Design review of a minibinder against a DUF1330 domain-containing protein

The starting design was an 82-residue minibinder that laid its first and third helices against a DUF1330 domain-containing protein from a Dehalococcoidia bacterium. All structures and binding outcomes described here were computed, not measured in a laboratory.

Target sequence: MAAYVLAQGRVEDREKLNQYLAGAGATLAPHNAKVLAFTEDPEVVEGEVPNNRFVLIEFPDVEMARAWYNSDGYAAVRGLRIESTPGTLVILEGMG

Starting design: LTLPERIRAGMKRANRLIRLFNRTGDQRIKQITINYLKSYIRWLEREKRRVEESAEPSADLIGYIDQYLVVANNFLEIVKAQ

Folding the sequences together gives this model.
Amino acid sequence: MAAYVLAQGRVEDREKLNQYLAGAGATLAPHNAKVLAFTEDPEVVEGEVPNNRFVLIEFPDVEMARAWYNSDGYAAVRGLRIESTPGTLVILEGMG
Amino acid sequence: LTLPERIRAGMKRANRLIRLFNRTGDQRIKQITINYLKSYIRWLEREKRRVEESAEPSADLIGYIDQYLVVANNFLEIVKAQ
Repeated sequence: MAAYVLAQGRVEDREKLNQYLAGAGATLAPHNAKVLAFTEDPEVVEGEVPNNRFVLIEFPDVEMARAWYNSDGYAAVRGLRIESTPGTLVILEGMG
Repeated sequence: LTLPERIRAGMKRANRLIRLFNRTGDQRIKQITINYLKSYIRWLEREKRRVEESAEPSADLIGYIDQYLVVANNFLEIVKAQ
């Protein structure tokens, strides 16, 4: 059953975010990740949305999404995302 | 514009084309989107090679380009399957 990582935040430090991106891409393939959305210009349909960066990633299952988040490769760079682009990262399970 | 800025602008354009295809279902827009993504990917690959072949290759810039290649290839695969 597929799992989805939804990461969103507000870009506050472009250079640090670029450093994160330089290391993050290589962490995806080992966990069979597929990027479904990658935008800094979401369409706001209703409400006030403070975040300006949205990423949606599909994993084969929750165990792989957790393994990705806790992998050595991602751990080495995830602090850069948190510091540069404060927000949230959540794992959503698909329908079972 | 710096190379990272140009790369981001290219992804913004990709997102606008995908949104237009998704809203219209127009097969001509599907093909335009596919062609754009292929051209964007080829451009990213050329820029990556230039950085790799430079006197002091930047590992950070190569990794940055690779991140966008992952995304662009995923988008191309998805659009082609529609």

Helix 3 supplied most of the interface. Its Tyr64 and Gln67 rested on a target helix bearing Asn18, Leu21 and Gly25, while its Tyr68, Val71, Asn74 and Phe75 covered a target strand running from Lys34 to Phe38. From binder helix 1, Arg8 lay against target Arg14, and Asn15 hydrogen-bonded to the backbone of target Phe38. This design served as the initial lead, and all mutations were in the binder.

The p.Gln67Glu variant showed greatly reduced predicted binding to the target. In helix 3, Gln67 had leaned on target Leu21 and hydrogen-bonded to the backbone of Gly25. The variant could not be placed reliably, so its contacts were unknown. Glutamate has nearly the same shape as glutamine but lacks its hydrogen-bond donor, and a charge beside a leucine was probably costly.

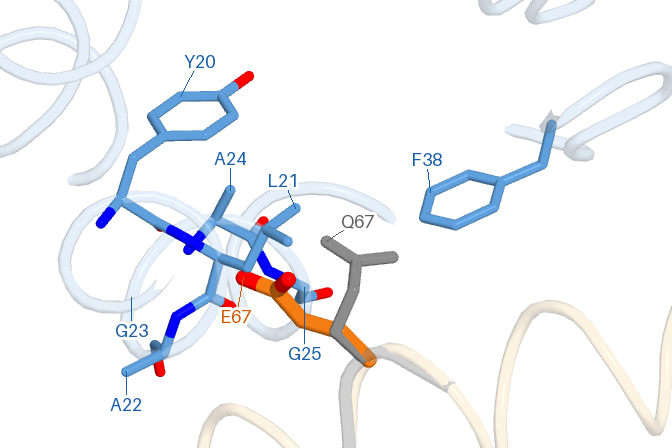
The p.Gln67Glu variant overlaid on the lead's pose, with the old side chain gray, the new one orange, and target residues including Leu21 and Gly25 blue. Dashes in these pictures mark polar contacts in a single prediction; the text follows the consensus of the predictions, so the two can differ.

With p.Gly63Trp and p.Tyr64Val, the modelled complex seemed far more loosely bound. In helix 3, Gly63 had only grazed target Leu21 and Ala22, whereas Tyr64 had covered Asn18 and Leu21. No dependable arrangement emerged for the variant. Tryptophan may have crowded the target helix, or valine may have left it uncovered, but the effects could not be separated.

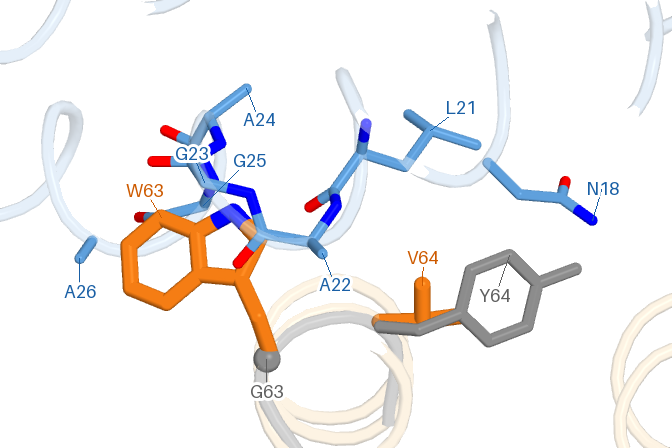
The p.Gly63Trp and p.Tyr64Val mutations overlaid on the lead's pose, near target Asn18, Leu21 and Ala22.

Bearing p.Arg8Lys and p.Asp60Ser, the binder was predicted to bind much less strongly. Binder Arg8 had lain against target Arg14 despite their like charges, and Asp60 in helix 3 had just brushed target Ala22. The variant's position on the target was uncertain. Arginines can stack their flat ends in a way lysine cannot copy, although a cost from the serine was also possible.

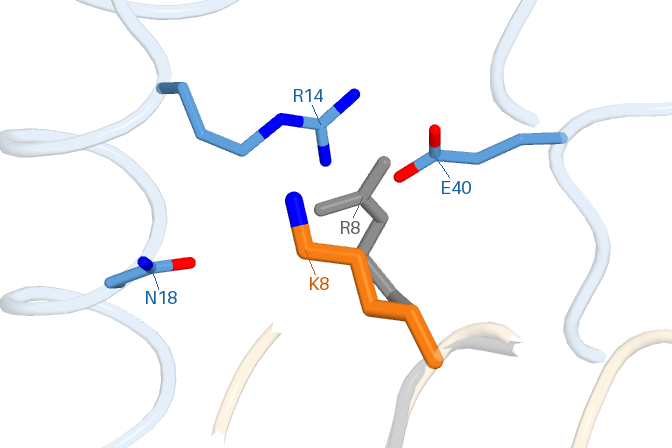
The p.Arg8Lys mutation overlaid on the lead's pose, with target Arg14, Asn18 and Glu40.

The p.Tyr68Asn variant showed sharply reduced binding in the prediction. Tyr68, in the middle of the helix 3 contact surface, had rested against target Phe38, and with asparagine there the binder found no convincing placement. A short polar amide probably could not replace the broad surface that one aromatic ring offers another.

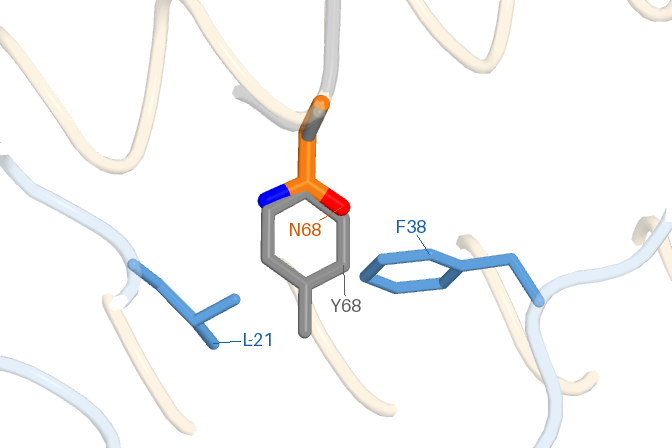
The p.Tyr68Asn variant overlaid on the lead's pose, with target Leu21 and Phe38.

With p.Asp60Phe, the modelled complex seemed more tightly bound. Where aspartate had hardly reached target Ala22, phenylalanine spread across Asn18, Gln19 and Ala22. Elsewhere, binder Arg8 gained a salt bridge to target Glu40, binder Met11 met target Phe38, and binder Tyr64 extended onto target Ala22. The ring appeared to cover an underused patch of the target helix and help seat both binder helices. This variant became the current lead.

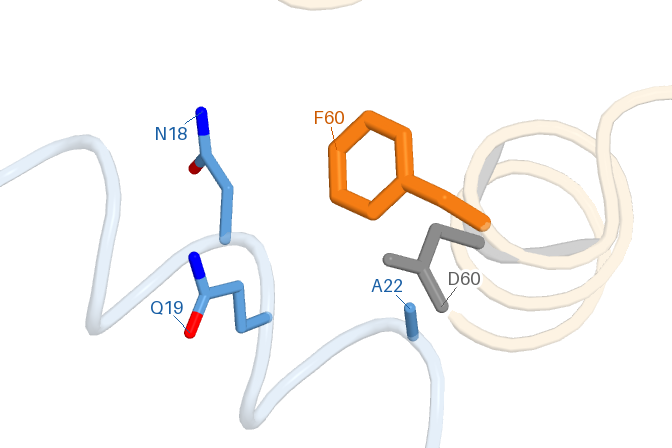
The p.Asp60Phe mutation beside target Asn18, Gln19 and Ala22.

Bearing p.Val71Trp and p.Asn74Val, the binder was expected to bind far less strongly than the current lead. In helix 3, Val71 had fitted against target Val35 and Phe38, while Asn74 had contacted target Lys34 and Val35 and hydrogen-bonded to the latter's backbone. The new contacts could not be established. Tryptophan may have been too bulky, and a valine side chain cannot form that hydrogen bond, so either could have been responsible.

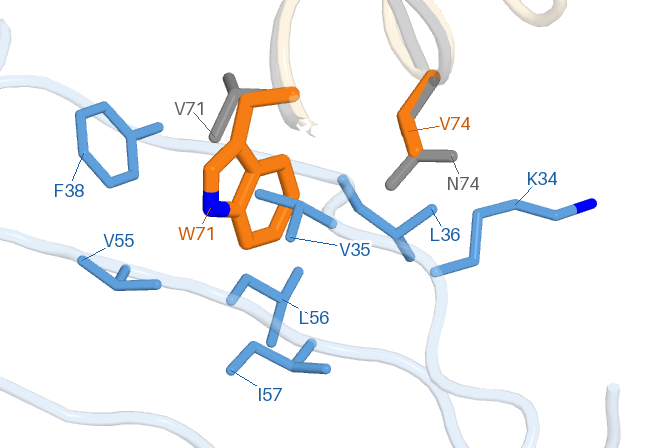
The p.Val71Trp and p.Asn74Val mutations overlaid on the lead's pose, near target Lys34, Val35 and Phe38.

The p.Val71Leu variant showed much weaker computed binding. Valine's fit against target Val35 and Phe38 gave way to a complex with no trustworthy arrangement. Since leucine is also hydrophobic, shape was the likelier cause: its longer side chain may have held helix 3 away from the target strand.

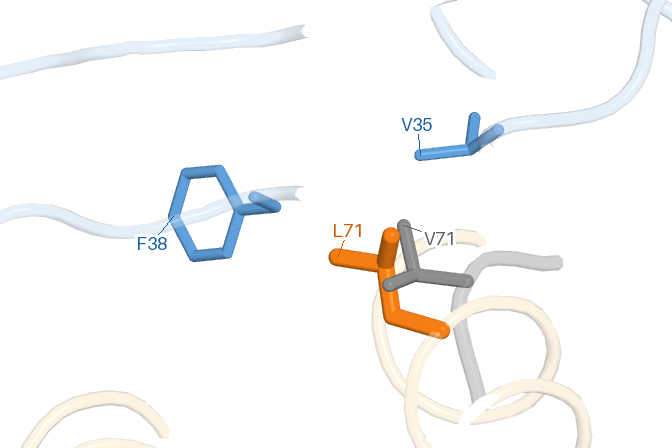
The p.Val71Leu mutation beside target Val35 and Phe38.

With p.Ile78Arg, the predicted complex seemed about as tightly bound as before. Near the end of helix 3, isoleucine had lain on target Lys34 and Leu36. Arginine instead formed a salt bridge with target Glu58, and binder Phe75 picked up contact with target Phe38. Trading nonpolar contact for a charge pair apparently came out even, and the current lead kept Ile78.

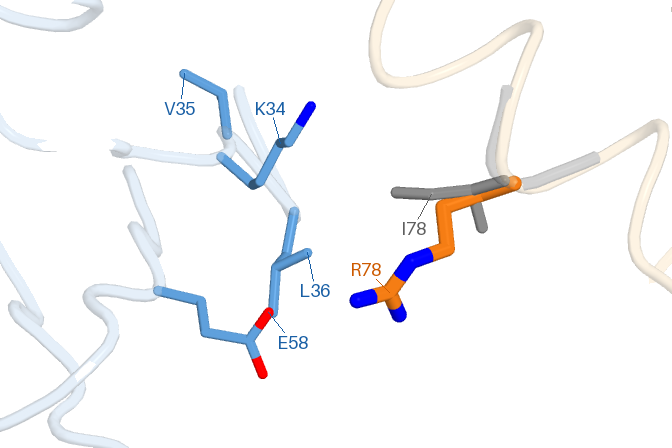
The p.Ile78Arg mutation with target Lys34, Val35, Leu36 and Glu58.

Bearing p.Gln67Glu and p.Tyr68Asn together, the binder was predicted to bind far less strongly. The pair replaced the side chains that had met target Leu21, Gly25 and Phe38, and left no reliable binding geometry. Each had been damaging alone in the starting design, and Phe60 evidently could not compensate for both.

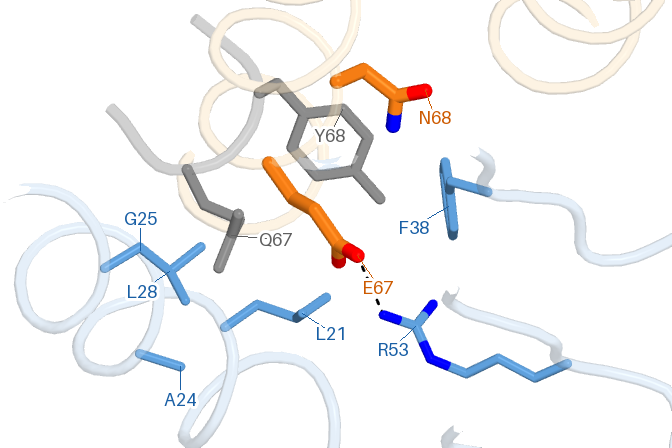
The p.Gln67Glu and p.Tyr68Asn mutations near target Leu21, Gly25, Leu28 and Phe38.

The variant with p.Arg19Lys and p.Phe60Asp showed greatly reduced predicted binding. In helix 1, Arg19 had held target Asp41 through a salt bridge and a backbone hydrogen bond, whereas lysine paired with target Glu43. The restored Asp60 gave up target Asn18 and Gln19 and only skimmed Ala22, and the bridge from binder Arg8 to target Glu40 disappeared. Undoing the earlier gain at position 60 probably explained much of the loss, though lysine may have contributed.

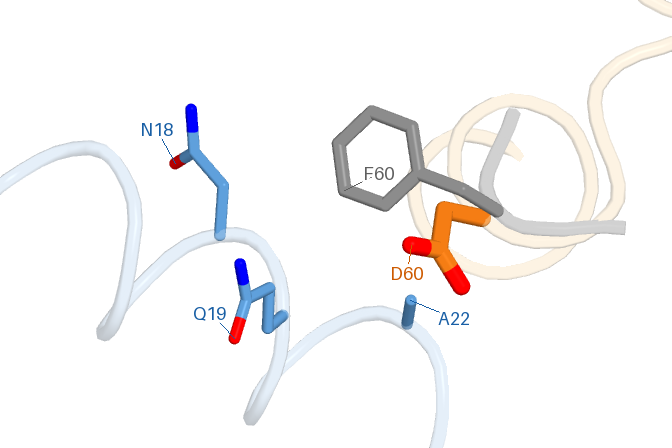
The p.Phe60Asp mutation beside target Asn18, Gln19 and Ala22.

With p.Asn15Leu and p.Tyr68Phe, the computed complex seemed much more loosely bound. Both original residues had engaged target Phe38, Asn15 by bonding to its backbone and Tyr68 by lying against it. The variant could not be positioned with any certainty. Leucine removed a hydrogen-bonding amide, while phenylalanine kept the ring but dropped its hydroxyl, and either polar group might have mattered.

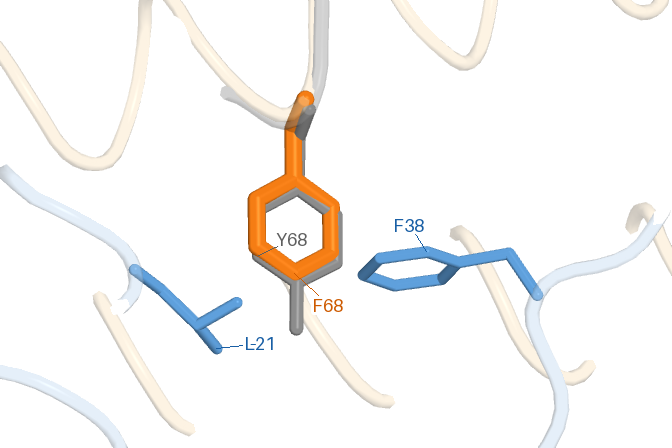
The p.Tyr68Phe mutation overlaid on the lead's pose, with target Leu21 and Phe38.

Bearing p.Arg8Val, the binder was modelled as binding far less strongly. Arginine had reached from helix 1 to lie along target Arg14 and pair with Glu40, while valine made no lasting contact. The long, charged side chain apparently earned more from those interactions than it lost to repulsion from Arg14.

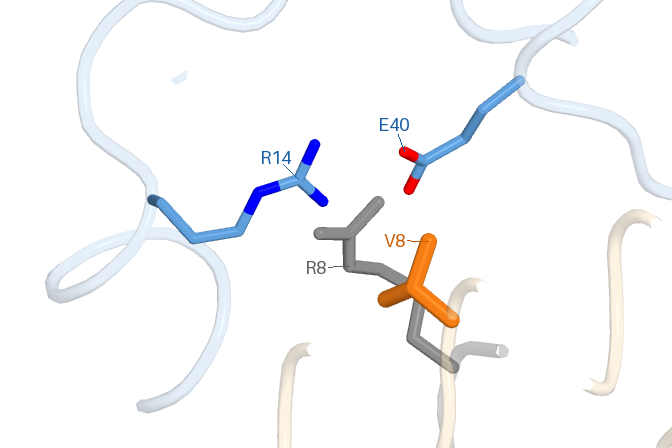
The p.Arg8Val mutation with target Arg14 and Glu40.

The variant with p.Gln67Met and p.Val70Ile showed improved predicted binding. In helix 3, Met67 gave up glutamine's hydrogen bond to target Gly25, kept contact with Leu21 and reached Leu28. Binder Val70 had only skirted target Gly25, Leu28 and Val35, whereas isoleucine settled onto Gly25. Binder Phe75 also gained contact with target Phe38. Nonpolar side chains plausibly suited the leucines and the bare surface over the glycine, though neither mutation could be credited alone. Both joined Phe60 in the current lead.

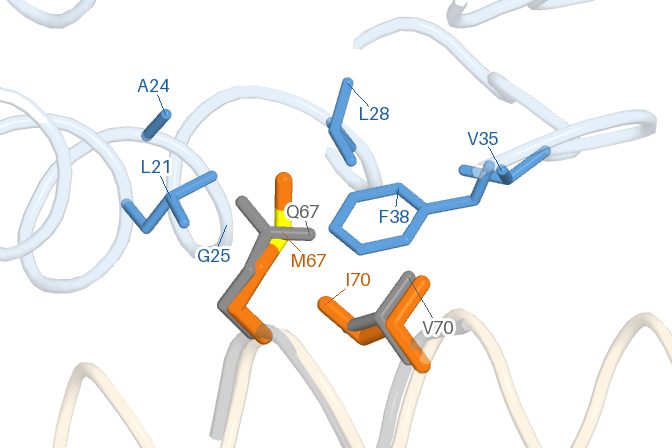
The p.Gln67Met and p.Val70Ile mutations near target Leu21, Gly25, Leu28 and Val35.

With p.Asn15Val and p.Arg19Tyr, the modelled complex seemed more loosely bound. In helix 1, Asn15 and Arg19 had hydrogen-bonded to the target backbone at Phe38 and Asp41, respectively. Valine made only glancing contact with target Phe38 and Thr39, and tyrosine scarcely reached Thr39. Losing these polar attachments probably loosened helix 1, but each mutation's share was unknown.

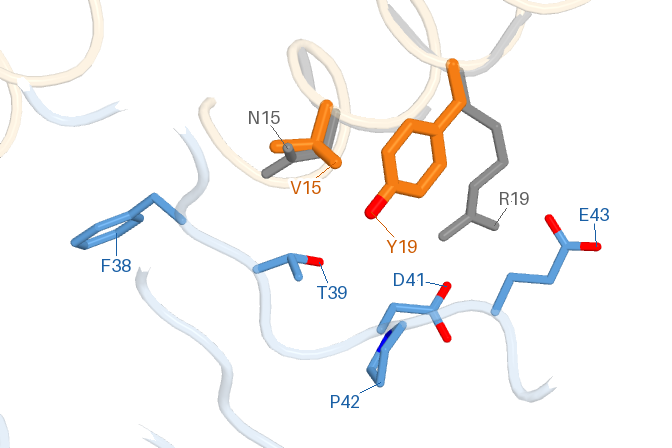
The p.Asn15Val and p.Arg19Tyr mutations near target Phe38, Thr39 and Asp41.

Bearing p.Pro4Ser and p.Arg16Gly, the binder was predicted to bind with essentially unchanged strength. Proline and serine at position 4 both merely brushed target Asn18, and neither residue at position 16 held a steady contact. These helix 1 sites appeared peripheral to binding, and neither mutation was carried forward.

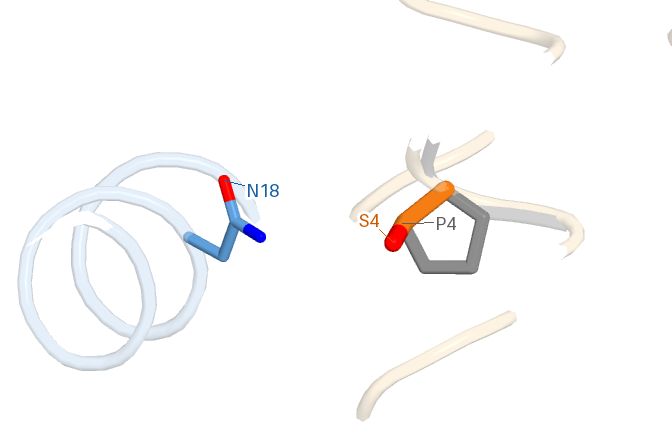
The p.Pro4Ser mutation beside target Asn18.

The variant with p.Arg16Lys and p.Arg19Asn showed roughly unchanged computed binding. Position 16 stayed out of the interface, and Asn19 lost arginine's hydrogen bond to target Asp41 without finding another partner. However, binder Lys12 formed a salt bridge with Asp41, which may have offset the loss. Arg19 thus looked replaceable in this setting, but the current lead was retained.

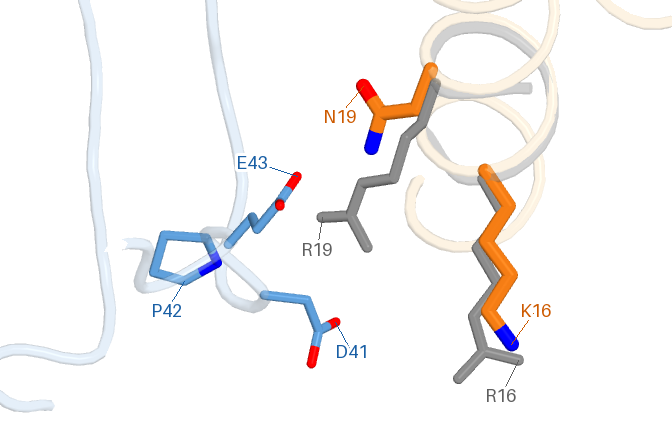
The p.Arg16Lys and p.Arg19Asn mutations with target Asp41, Pro42 and Glu43.

With p.Phe60Val and p.Val71Leu, the predicted complex seemed more loosely bound. Val60 kept contact with target Gln19 but lost Asn18 and Ala22. Leu71 still met target Val35 and Phe38, yet nearby binder Asn74 lost its contact with target Lys34 and its hydrogen bond to the Val35 backbone. Leucine could therefore be accommodated here, perhaps by displacing its neighbor from the strand, while the smaller residue at 60 may have added its own cost.

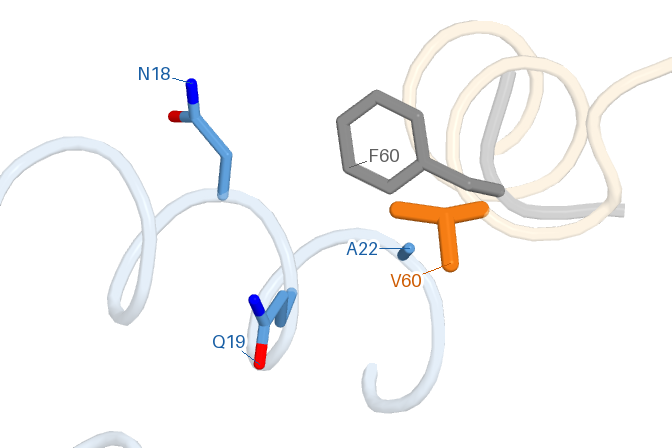
The p.Phe60Val mutation beside target Asn18, Gln19 and Ala22.

The best design overall carried p.Asp60Phe, p.Gln67Met and p.Val70Ile. It was predicted to bind far better than the starting design, and its interface was modelled with confidence.

Final design: LTLPERIRAGMKRANRLIRLFNRTGDQRIKQITINYLKSYIRWLEREKRRVEESAEPSAFLIGYIDMYLIVANNFLEIVKAQ

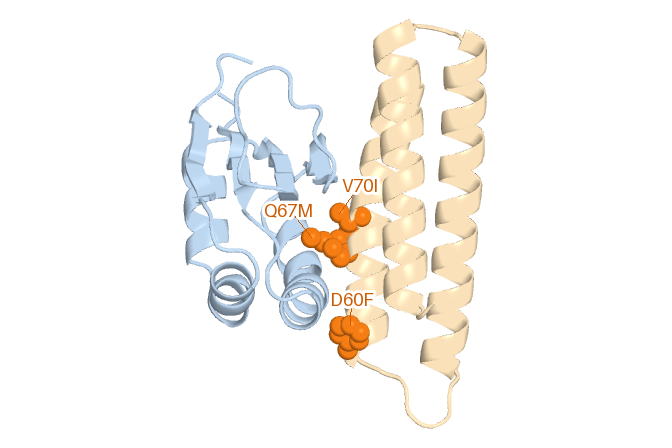
The whole final complex, with the target pale blue, the binder pale orange and the side chains that differed from the start as orange spheres.

Against this target, the predictions favored a largely nonpolar face on binder helix 3. Over the target helix, that meant a broad ring at 60 covering Asn18, Gln19 and Ala22, with Tyr64 alongside, and the Met67 and Ile70 pair over Leu21, Gly25 and Leu28. Over the target strand, it meant tyrosine at 68 against Phe38 and a compact valine at 71 against Val35 and Phe38. Binder Met11, Phe75 and Ile78 completed this surface, although the first two were never varied.

Around that face, the predictions favored a long, positive arginine at binder position 8 to reach target Glu40. They also supported keeping the amides of Asn15 and Asn74 for bonding to the target backbone, though this evidence, like that for Tyr64, came only from paired mutations. Binder positions 4, 16, 19 and 78 tolerated some change without predicted gain. The choices to avoid were a negative charge at 60 or 67, a short nonpolar residue at 8, a small polar one at 68, and extra bulk at 71.